The target presents a groove-like chemical problem: a surface built mostly from helices, where greasy side chains lie among acidic ones, with a few basic and polar residues at the edges. A binder must cover the greasy patches without burying the charges unanswered. The target is a type II toxin-antitoxin system toxin of the RelE/ParE family, from Pseudomonadota, and the binder is an antibody Fv with a heavy chain (HC) and a light chain (LC). All structures and outcomes here are computed, not measured, and could be wrong.

Target sequence: MPGRPVIPTRLAKQDVEDELTHYLVDEGSEQAALGFIAEIEQAYDRLAKHPNIGSPRYGYELSLPGLRSWPLDRYAHLIFYIEREDHVEVWRMLNGKRDIPAWLLNDDSAFH

Starting Fv, HC then LC: VH: EVQLQQSGAELVKPGASVKLSCTASGFLFYIALMHWVKQRPEQGLEWIGRIFAAIGFTKYDPKFQGKATITADTSSNSAYLQLSSLTSEDTAVYYCSRLRDKNGLDYWGQGTLVTVSA VL: DIQMTQSPSSLSASLGGKVTITCKASQDIGGYLAWYQHKPGKGPRLLIHYASSLAPGIPSRFSGSGSGRDYSFSISNLEPEDIATYYCLQSYSGNTFGGGTKLEIK

Folding the sequences together gives this model.
Amino acid sequence: MPGRPVIPTRLAKQDVEDELTHYLVDEGSEQAALGFIAEIEQAYDRLAKHPNIGSPRYGYELSLPGLRSWPLDRYAHLIFYIEREDHVEVWRMLNGKRDIPAWLLNDDSAFH
Amino acid sequence: EVQLQQSGAELVKPGASVKLSCTASGFLFYIALMHWVKQRPEQGLEWIGRIFAAIGFTKYDPKFQGKATITADTSSNSAYLQLSSLTSEDTAVYYCSRLRDKNGLDYWGQGTLVTVSA
Amino acid sequence: DIQMTQSPSSLSASLGGKVTITCKASQDIGGYLAWYQHKPGKGPRLLIHYASSLAPGIPSRFSGSGSGRDYSFSISNLEPEDIATYYCLQSYSGNTFGGGTKLEIK
Repeated sequence: MPGRPVIPTRLAKQDVEDELTHYLVDEGSEQAALGFIAEIEQAYDRLAKHPNIGSPRYGYELSLPGLRSWPLDRYAHLIFYIEREDHVEVWRMLNGKRDIPAWLLNDDSAFH
Repeated sequence: EVQLQQSGAELVKPGASVKLSCTASGFLFYIALMHWVKQRPEQGLEWIGRIFAAIGFTKYDPKFQGKATITADTSSNSAYLQLSSLTSEDTAVYYCSRLRDKNGLDYWGQGTLVTVSA
Repeated sequence: DIQMTQSPSSLSASLGGKVTITCKASQDIGGYLAWYQHKPGKGPRLLIHYASSLAPGIPSRFSGSGSGRDYSFSISNLEPEDIATYYCLQSYSGNTFGGGTKLEIK
């Protein structure tokens, strides 16, 4: 069964840009940047086909119905997304070492 | 299905500039690492440079510094190669391609022939 | 800059046979080496990535091996469709193609 399109929000794209800049500029590691991209694509492919596999934990904690999260494997990041009727909408790509719940509550505009 | 559709053939005069396009579909372009490769008639492949589409960071082979300019536009899912101060040595087929980690340049455009002739 | 020395520059072989092409890097490239097939009028086709891994859809009669500076690529059970020019590409530091190998079937 073909998966639904994965559509990132503006803030989700910005999250990825910030991390790529960190790897390429701050760390000087093209390999880390390439690995990050590869894991994002793999995760998006998986979520496109099986959008219900992500954890609903943060959706409950933040009172945001339908919000799910999916971790990257070699990176500390979480993909925050919601299943829509015709696509998977990626809201954020956040580093899991931060206090995500408080940060997420201050930016409701990223969720629509 | 991944596709990289390149712009059509160009016939240009020495001293002019040309801008080639490469439009992506079937993958998320904004996270792509896009490459450009030159193939001259009767000669091998030469790497020109690459760009991280999301942030516009480029790297060029030294032979193409000052000759080539690579840009990307994530709103149109397109990468571009601009060649300046054209000479007969710039007559070639130009390919765009996608690189991912250890997977190499896994998808290639169909190529764009640029002919520099007086 | 990393130089890639590809050998031989051309070769001729019989259908059903086996050929081997080599690439030598000027420094250790950590297995960041790919092999490509290029036919006139078409874009290059990825065959092998990371020295030895088959790209999707590529028959197992294509193989790659090597490490450090020395890499090999082989085609067994040669078919008419294998007439092409073959290239290695290092991607460890910058990107450098080998000089290419023209394969003919006699």

Residues are numbered sequentially along each chain. In the starting model, HC does most of the work. From CDR-H1, HC Y30 contacts target P8, K13 and V16, HC I31 lies against target I40 and E41, HC L33 covers target L34, and HC L28 meets target Y44. From CDR-H2, HC F52 sits among target L24, E30, A33, L34 and I37, HC I55 touches target E17 and L20, and HC F57 reaches target V25. Two arginines form salt bridges: HC R50 with target E30, and HC R98 with target E41. HC D101, in CDR-H3, lies against target A38. This Fv is the first incumbent.

### HC Y30→I

The change is HC Y30→I, in CDR-H1. The mutant is predicted to bind far worse, and the incumbent stays. The tyrosine contacts target P8, K13 and V16; with isoleucine, the model no longer settles on a reliable complex, so no replacement contacts can be read. Isoleucine is greasy but has no aromatic ring, which may be what this spot misses.

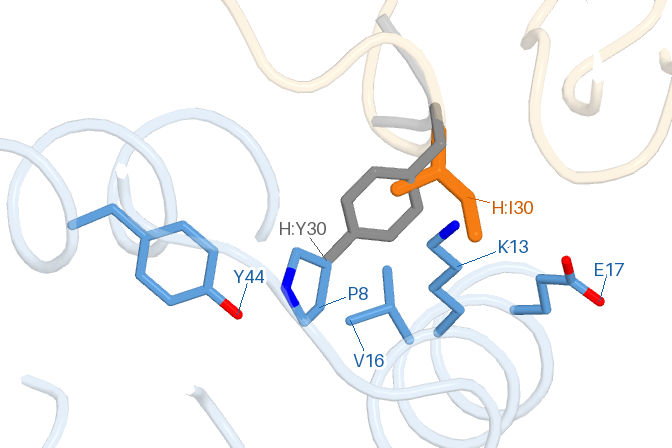
HC Y30→I in CDR-H1, with the old side chain in gray, the new one in orange and target residues P8, K13, V16, E17 and Y44 in blue. Here and below, any dashes link polar atoms that lie close in one sampled model; the text goes by what most predictions agree on, which may be fewer bonds.

### HC L28→I

HC L28→I swaps one aliphatic side chain for another of equal size in CDR-H1. Predicted affinity is essentially unchanged, and the incumbent is kept. Leucine contacts target Y44; isoleucine keeps that contact and adds target V6. Elsewhere, HC K59 gains a salt bridge with target E30. The similar size and greasiness of the two residues probably explain the near tie.

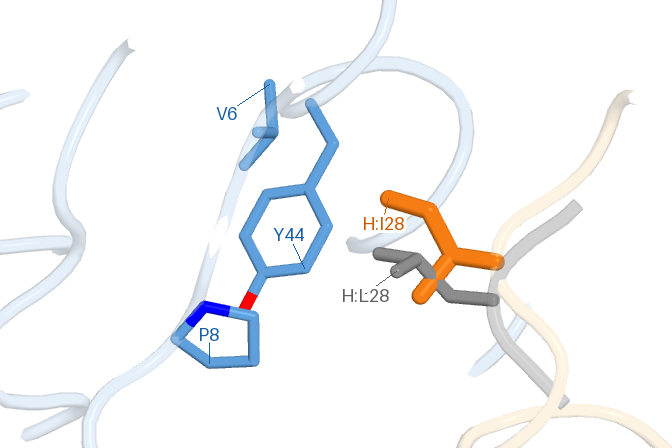
HC L28→I beside target residues V6, P8 and Y44.

### HC R50→E with HC F52→K

Two CDR-H2 changes come together: HC R50→E and HC F52→K. The pair is predicted to bind far worse and is not carried forward. In the incumbent, HC R50 pairs with target E30, while HC F52 fills a greasy area formed by target L24, A33, L34 and I37, also touching E30. The mutant yields no dependable complex. Glutamate would place negative charge near negative charge, and lysine would bring a charge to a greasy area; either could be at fault, and the pair cannot say which.

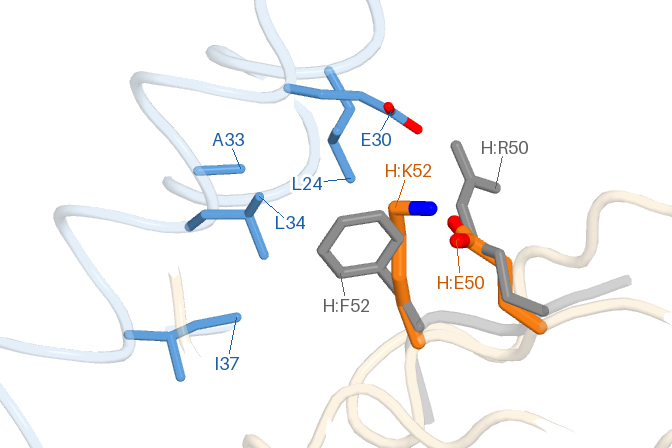
HC R50→E and HC F52→K, with target residues L24, E30, A33, L34 and I37.

### HC L33→F with LC Y32→W

This mutant enlarges a side chain on each chain: HC L33→F in CDR-H1 and LC Y32→W in CDR-L1. Predicted affinity decreases sharply, so the incumbent stands. HC L33 lies against target L34, whereas LC Y32 only grazes target Q31. Neither new residue has a trustworthy placement. Added bulk may be hard to accommodate, but the two changes are not separated.

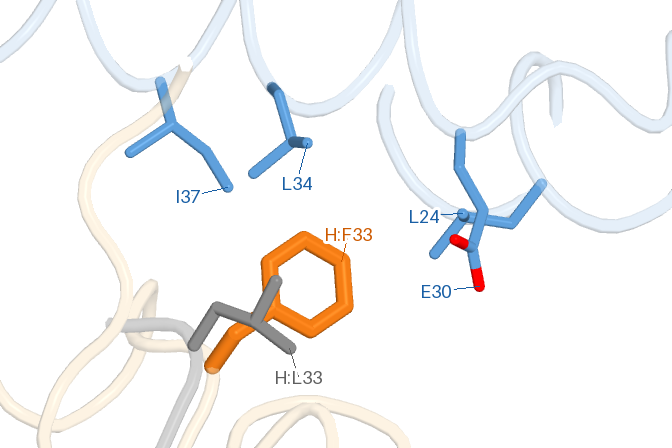
HC L33→F near target residues L24, E30, L34 and I37.

### HC I55→Y

HC I55→Y puts a larger, aromatic side chain at the CDR-H2 position facing target E17 and L20. It is predicted to bind far worse, and isoleucine remains. The modelled complex loses its definition, leaving no new contacts to compare. The likeliest reading is that a compact, greasy residue suits this spot better than a bulky one with a polar hydroxyl.

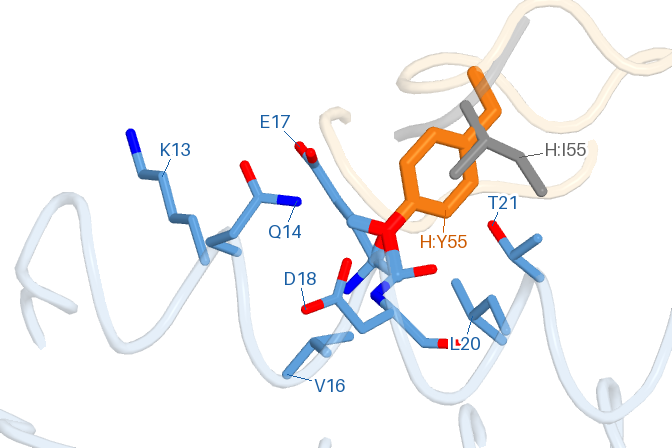
HC I55→Y, with target residues K13, Q14, V16, E17, D18, L20 and T21.

### LC S91→T

LC S91→T adds one methyl group in CDR-L3. The mutant is predicted to bind better and becomes the incumbent. Neither serine nor threonine holds a steady contact with the target. At a distance from the change, HC K59 gains a salt bridge with target E30 and HC R100 gains one with target D45, while HC F57 loses its contact with target V25. Those shifts accompany the gain, but the contacts do not show how the threonine would cause it.

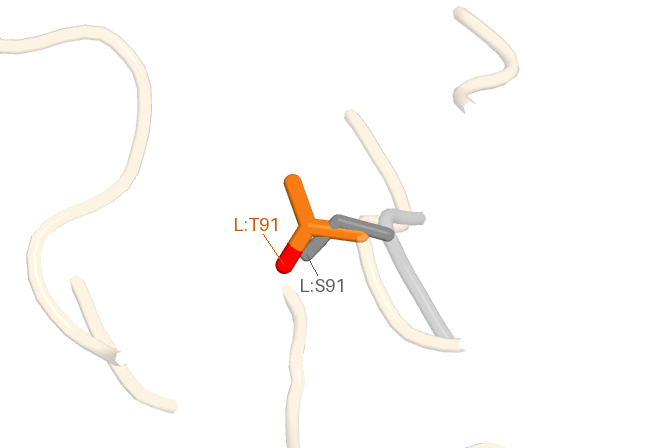
LC S91→T, with the old binder laid onto the new pose and no target residue close enough to be drawn.

### HC Y30→L

HC Y30→L returns to the CDR-H1 tyrosine, now in the LC T91 background. Again the predicted loss is large, and the incumbent is retained. Tyrosine's contacts with target P8, K13 and V16 have no reliable counterpart in the leucine model. Leucine, like isoleucine, is greasy without being aromatic, so greasiness alone seems insufficient here.

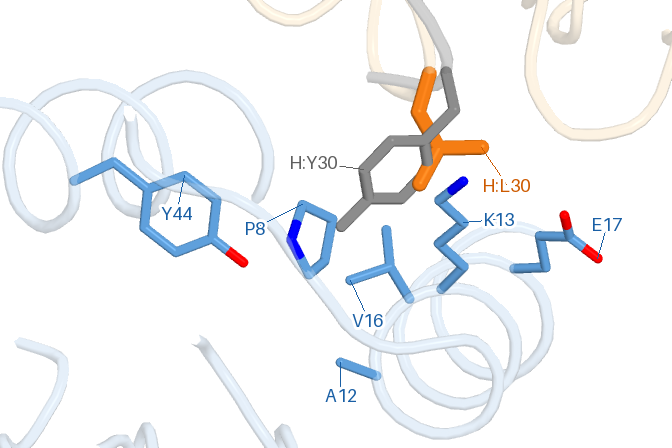
HC Y30→L, with target residues P8, A12, K13, V16, E17 and Y44.

### HC Y30→R

HC Y30→R replaces the same ring with a long, positively charged chain. This mutant, too, is predicted to bind far worse and is dropped. The tyrosine lies beside target K13 as well as P8 and V16, and the arginine model gives no firm pose. Besides lacking a ring, arginine would bring positive charge near the positive K13, a plausible source of trouble.

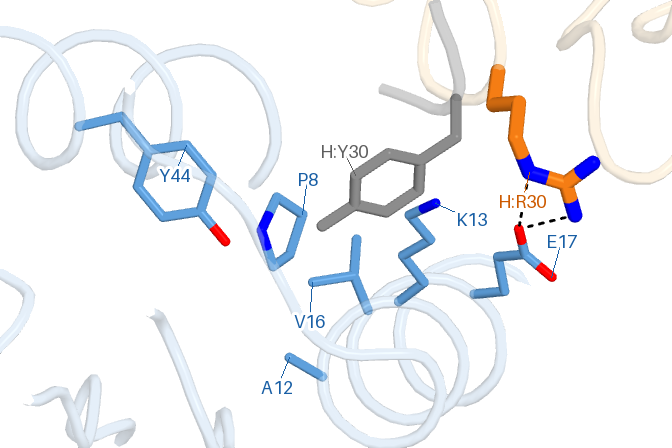
HC Y30→R, with target residues P8, A12, K13, V16, E17 and Y44.

### HC I31→R with HC R100→K

Here HC I31→R in CDR-H1 is combined with HC R100→K in CDR-H3. Predicted affinity decreases greatly, and neither change is kept. HC I31 contacts target I37, E41 and Y44 in the incumbent; HC R100 forms salt bridges with target E41 and D45. The mutant's interface cannot be placed with confidence. Since lysine preserves the positive charge, the arginine entering a partly greasy site is the more suspect change, though the pair leaves this unproven.

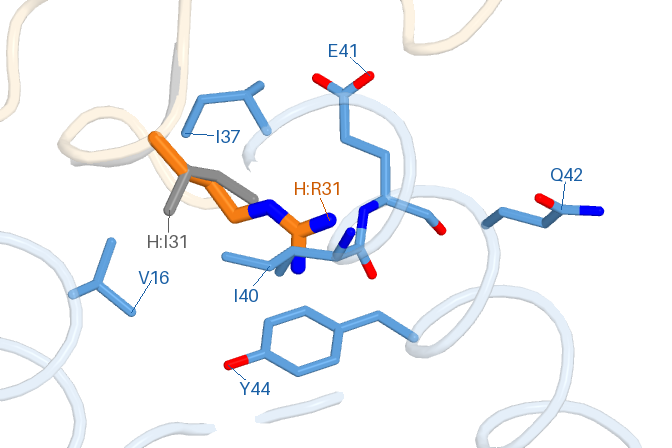
HC I31→R laid onto the earlier design's pose, with target residues V16, I37, I40, E41, Q42 and Y44.

### HC K59→W with HC D101→Y

The mutant joins HC K59→W in CDR-H2 to HC D101→Y in CDR-H3. It is predicted to bind worse, and the incumbent survives. HC K59 gives up its salt bridge with target E30; the tryptophan instead lies against target L24 and E30. HC D101 had contacted target A38, but the tyrosine makes only marginal contact with target E41. Aromatic packing may not repay the lost charge pairing, yet the contribution of each change is unresolved.

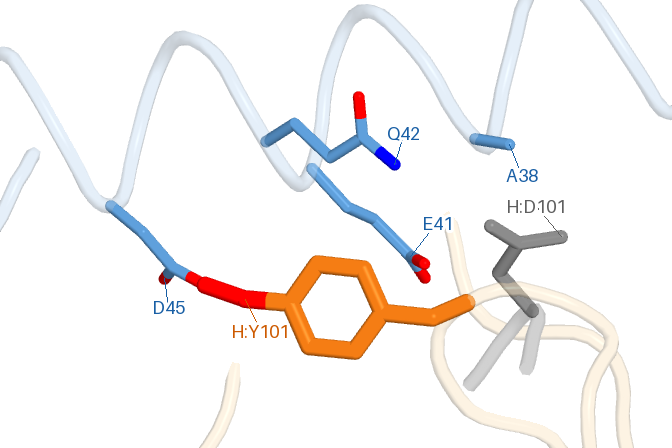
HC D101→Y, with target residues A38, E41, Q42 and D45.

### HC I31→A with HC D101→S

Both changes shorten side chains: HC I31→A in CDR-H1 and HC D101→S in CDR-H3. The pair is predicted to bind far worse, so the incumbent is unchanged. The isoleucine covers target I37, E41 and Y44, and the aspartate touches target A38; neither replacement has a well-defined position. Alanine offers much less greasy surface than isoleucine, which may contribute, but the serine cannot be excluded as a cause.

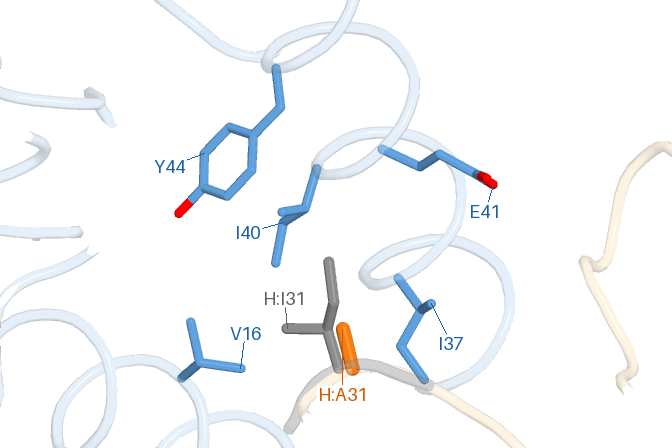
HC I31→A, with target residues V16, I37, I40, E41 and Y44.

### HC Y30→A with HC K59→H

HC Y30→A in CDR-H1 is paired with HC K59→H in CDR-H2. The predicted loss is again large, and the incumbent continues. The tyrosine's contacts with target P8, K13 and V16 and the lysine's salt bridge with target E30 both lack a reliable replacement. Alanine removes the ring altogether, in keeping with the earlier results at HC position 30, although histidine could also contribute.

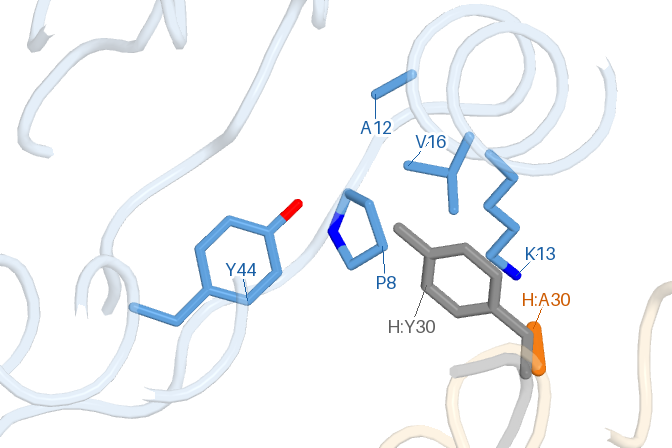
HC Y30→A laid onto the earlier design's pose, with target residues P8, A12, K13, V16 and Y44.

### HC Y30→F with HC F52→Y

A hydroxyl leaves one ring and joins another: HC Y30→F in CDR-H1, HC F52→Y in CDR-H2. The mutant is predicted to bind better and is the new incumbent. HC F30 keeps target K13 and V16 but loses P8. HC Y52 retains target L24, A33 and I37, gives up L34, and gains contact and a hydrogen bond with E30. HC F57 regains target V25, while HC K59, HC R100 and HC D101 lose their contacts with E30, D45 and A38 respectively. The new polar contact to E30 may help, but the two changes share the credit.

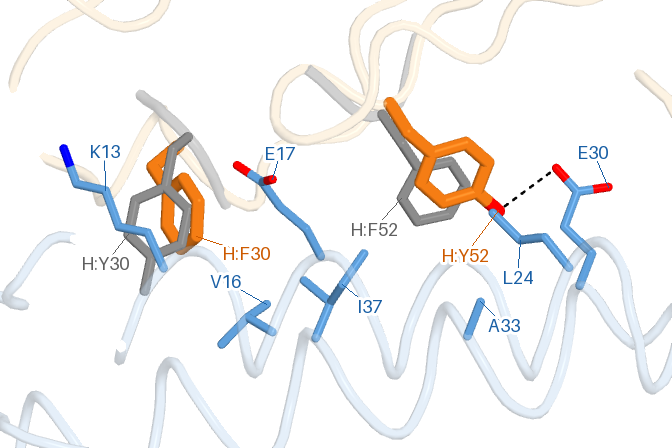
HC Y30→F and HC F52→Y, with target residues K13, V16, E17, L24, E30, A33 and I37.

### HC I31→Y

HC I31→Y is a single change in CDR-H1. It is predicted to bind worse, and isoleucine stays. Isoleucine contacts target I37, I40 and E41; tyrosine keeps I40, adds P8, V16 and Y44, and forms a hydrogen bond with Y44. HC F30 also gains target E17, while HC R98 loses its salt bridge with target E41. More contacts thus do not bring a better prediction; the larger, more polar side chain may simply suit this site less well.

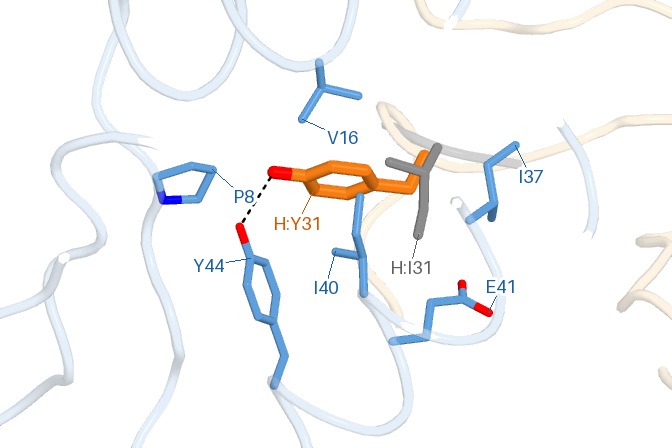
HC I31→Y, with target residues P8, V16, I37, I40, E41 and Y44.

### LC N95→A

LC N95→A trims a polar side chain in CDR-L3. Predicted affinity increases, and the mutant becomes the incumbent. Neither residue steadily contacts the target. Nearby, LC Y92 now lies against target Q31, and the LC G94 backbone hydrogen-bonds to target E30. HC D101 recovers target A38, while HC R98 loses its salt bridge with E41. The loop may settle better against the target, but the contacts do not establish why.

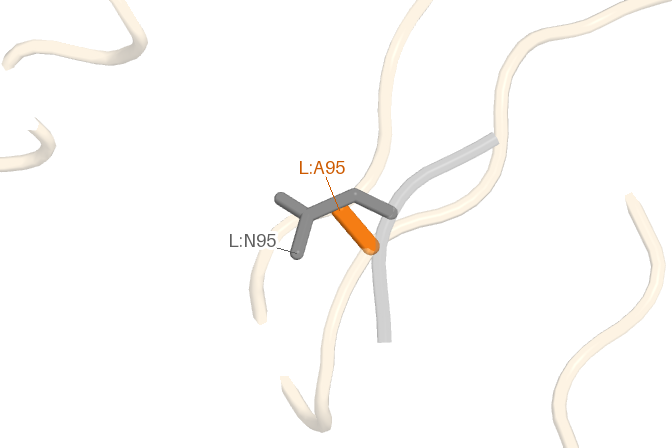
LC N95→A, with no target residue close enough to be drawn.

### HC L28→P

HC L28→P revisits the edge of CDR-H1. The prediction is about level with the incumbent, which is kept. Leucine touches target Y44; proline does too, and adds target E41. HC R98 also regains its salt bridge with E41, without a clear predicted benefit. This position appears tolerant of different compact, greasy residues.

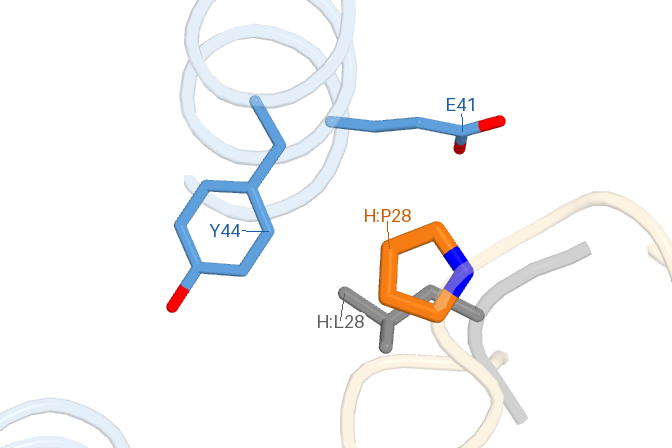
HC L28→P, with target residues E41 and Y44.

### LC Y92→N

LC Y92→N replaces an aromatic residue with a small polar one in CDR-L3. Predicted affinity barely moves, and the incumbent remains. The tyrosine packs against target Q31 and hydrogen-bonds to it through its backbone; asparagine loses the packing but still has a hydrogen bond to Q31. That retained polar link may offset the missing ring.

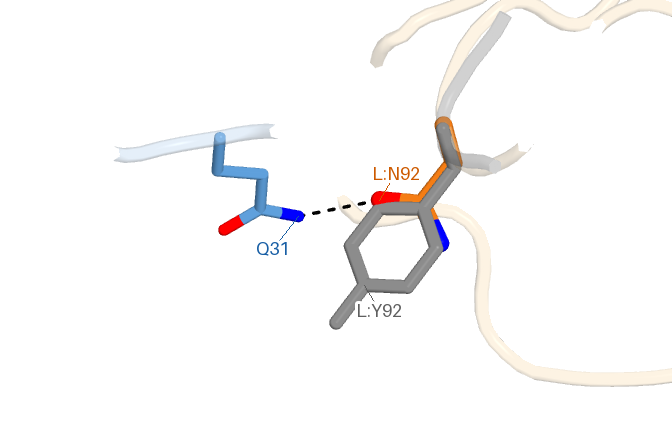
LC Y92→N, with target residue Q31.

### The best design and what the target wants

The overall best is the LC N95→A mutant, which also carries LC S91→T, HC Y30→F and HC F52→Y. It is predicted to bind far better than the starting Fv.

Final Fv, HC then LC: VH: EVQLQQSGAELVKPGASVKLSCTASGFLFFIALMHWVKQRPEQGLEWIGRIYAAIGFTKYDPKFQGKATITADTSSNSAYLQLSSLTSEDTAVYYCSRLRDKNGLDYWGQGTLVTVSA VL: DIQMTQSPSSLSASLGGKVTITCKASQDIGGYLAWYQHKPGKGPRLLIHYASSLAPGIPSRFSGSGSGRDYSFSISNLEPEDIATYYCLQTYSGATFGGGTKLEIK

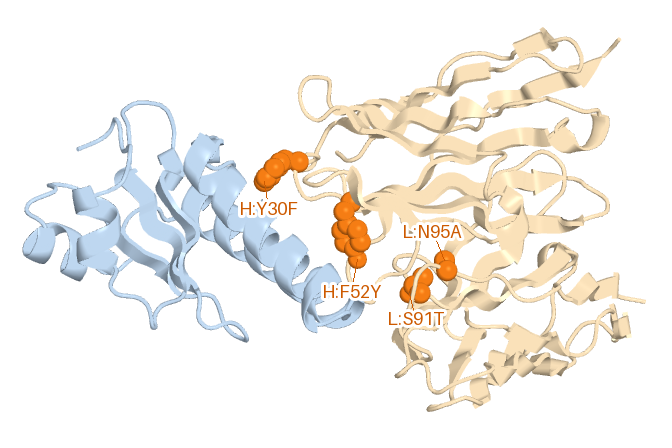
The whole final complex, with the target in pale blue, the binder in pale orange and the side chains that differ from the start as orange spheres.

The predictions favor an HC-led interface. HC position 30 calls for an aromatic residue near target K13 and V16: tyrosine and phenylalanine serve, while isoleucine, leucine and arginine fail alone and alanine fails in a pair. HC position 52 suits an aromatic residue over target L24, A33 and I37, and tyrosine can also reach E30; its separate benefit is untested. Keeping isoleucine at HC 55, against target E17 and L20, is favored over tyrosine.

At HC 31, isoleucine is the safest choice beside target I37, I40 and E41. Tyrosine is predicted to be worse, and arginine and alanine fail only in combinations. Leucine at HC 33, over target L34, is also worth keeping, though its one replacement came with an LC change. HC 28 is more forgiving.

The acidic residues E30 and E41 favor positive partners such as HC R50 and HC R100. Reversing the charge at HC 50 looks risky, though it was tried only alongside another change. Individual salt bridges are poor guides by themselves: those of HC K59 and HC R98 come and go without tracking the predictions. On LC, small changes at 91 and 95 are favored despite lacking direct contacts, and LC 92 tolerates asparagine while a hydrogen bond to target Q31 remains. Above all, avoid losing the ring at HC 30, adding bulk at HC 55, or judging a change by its number of contacts.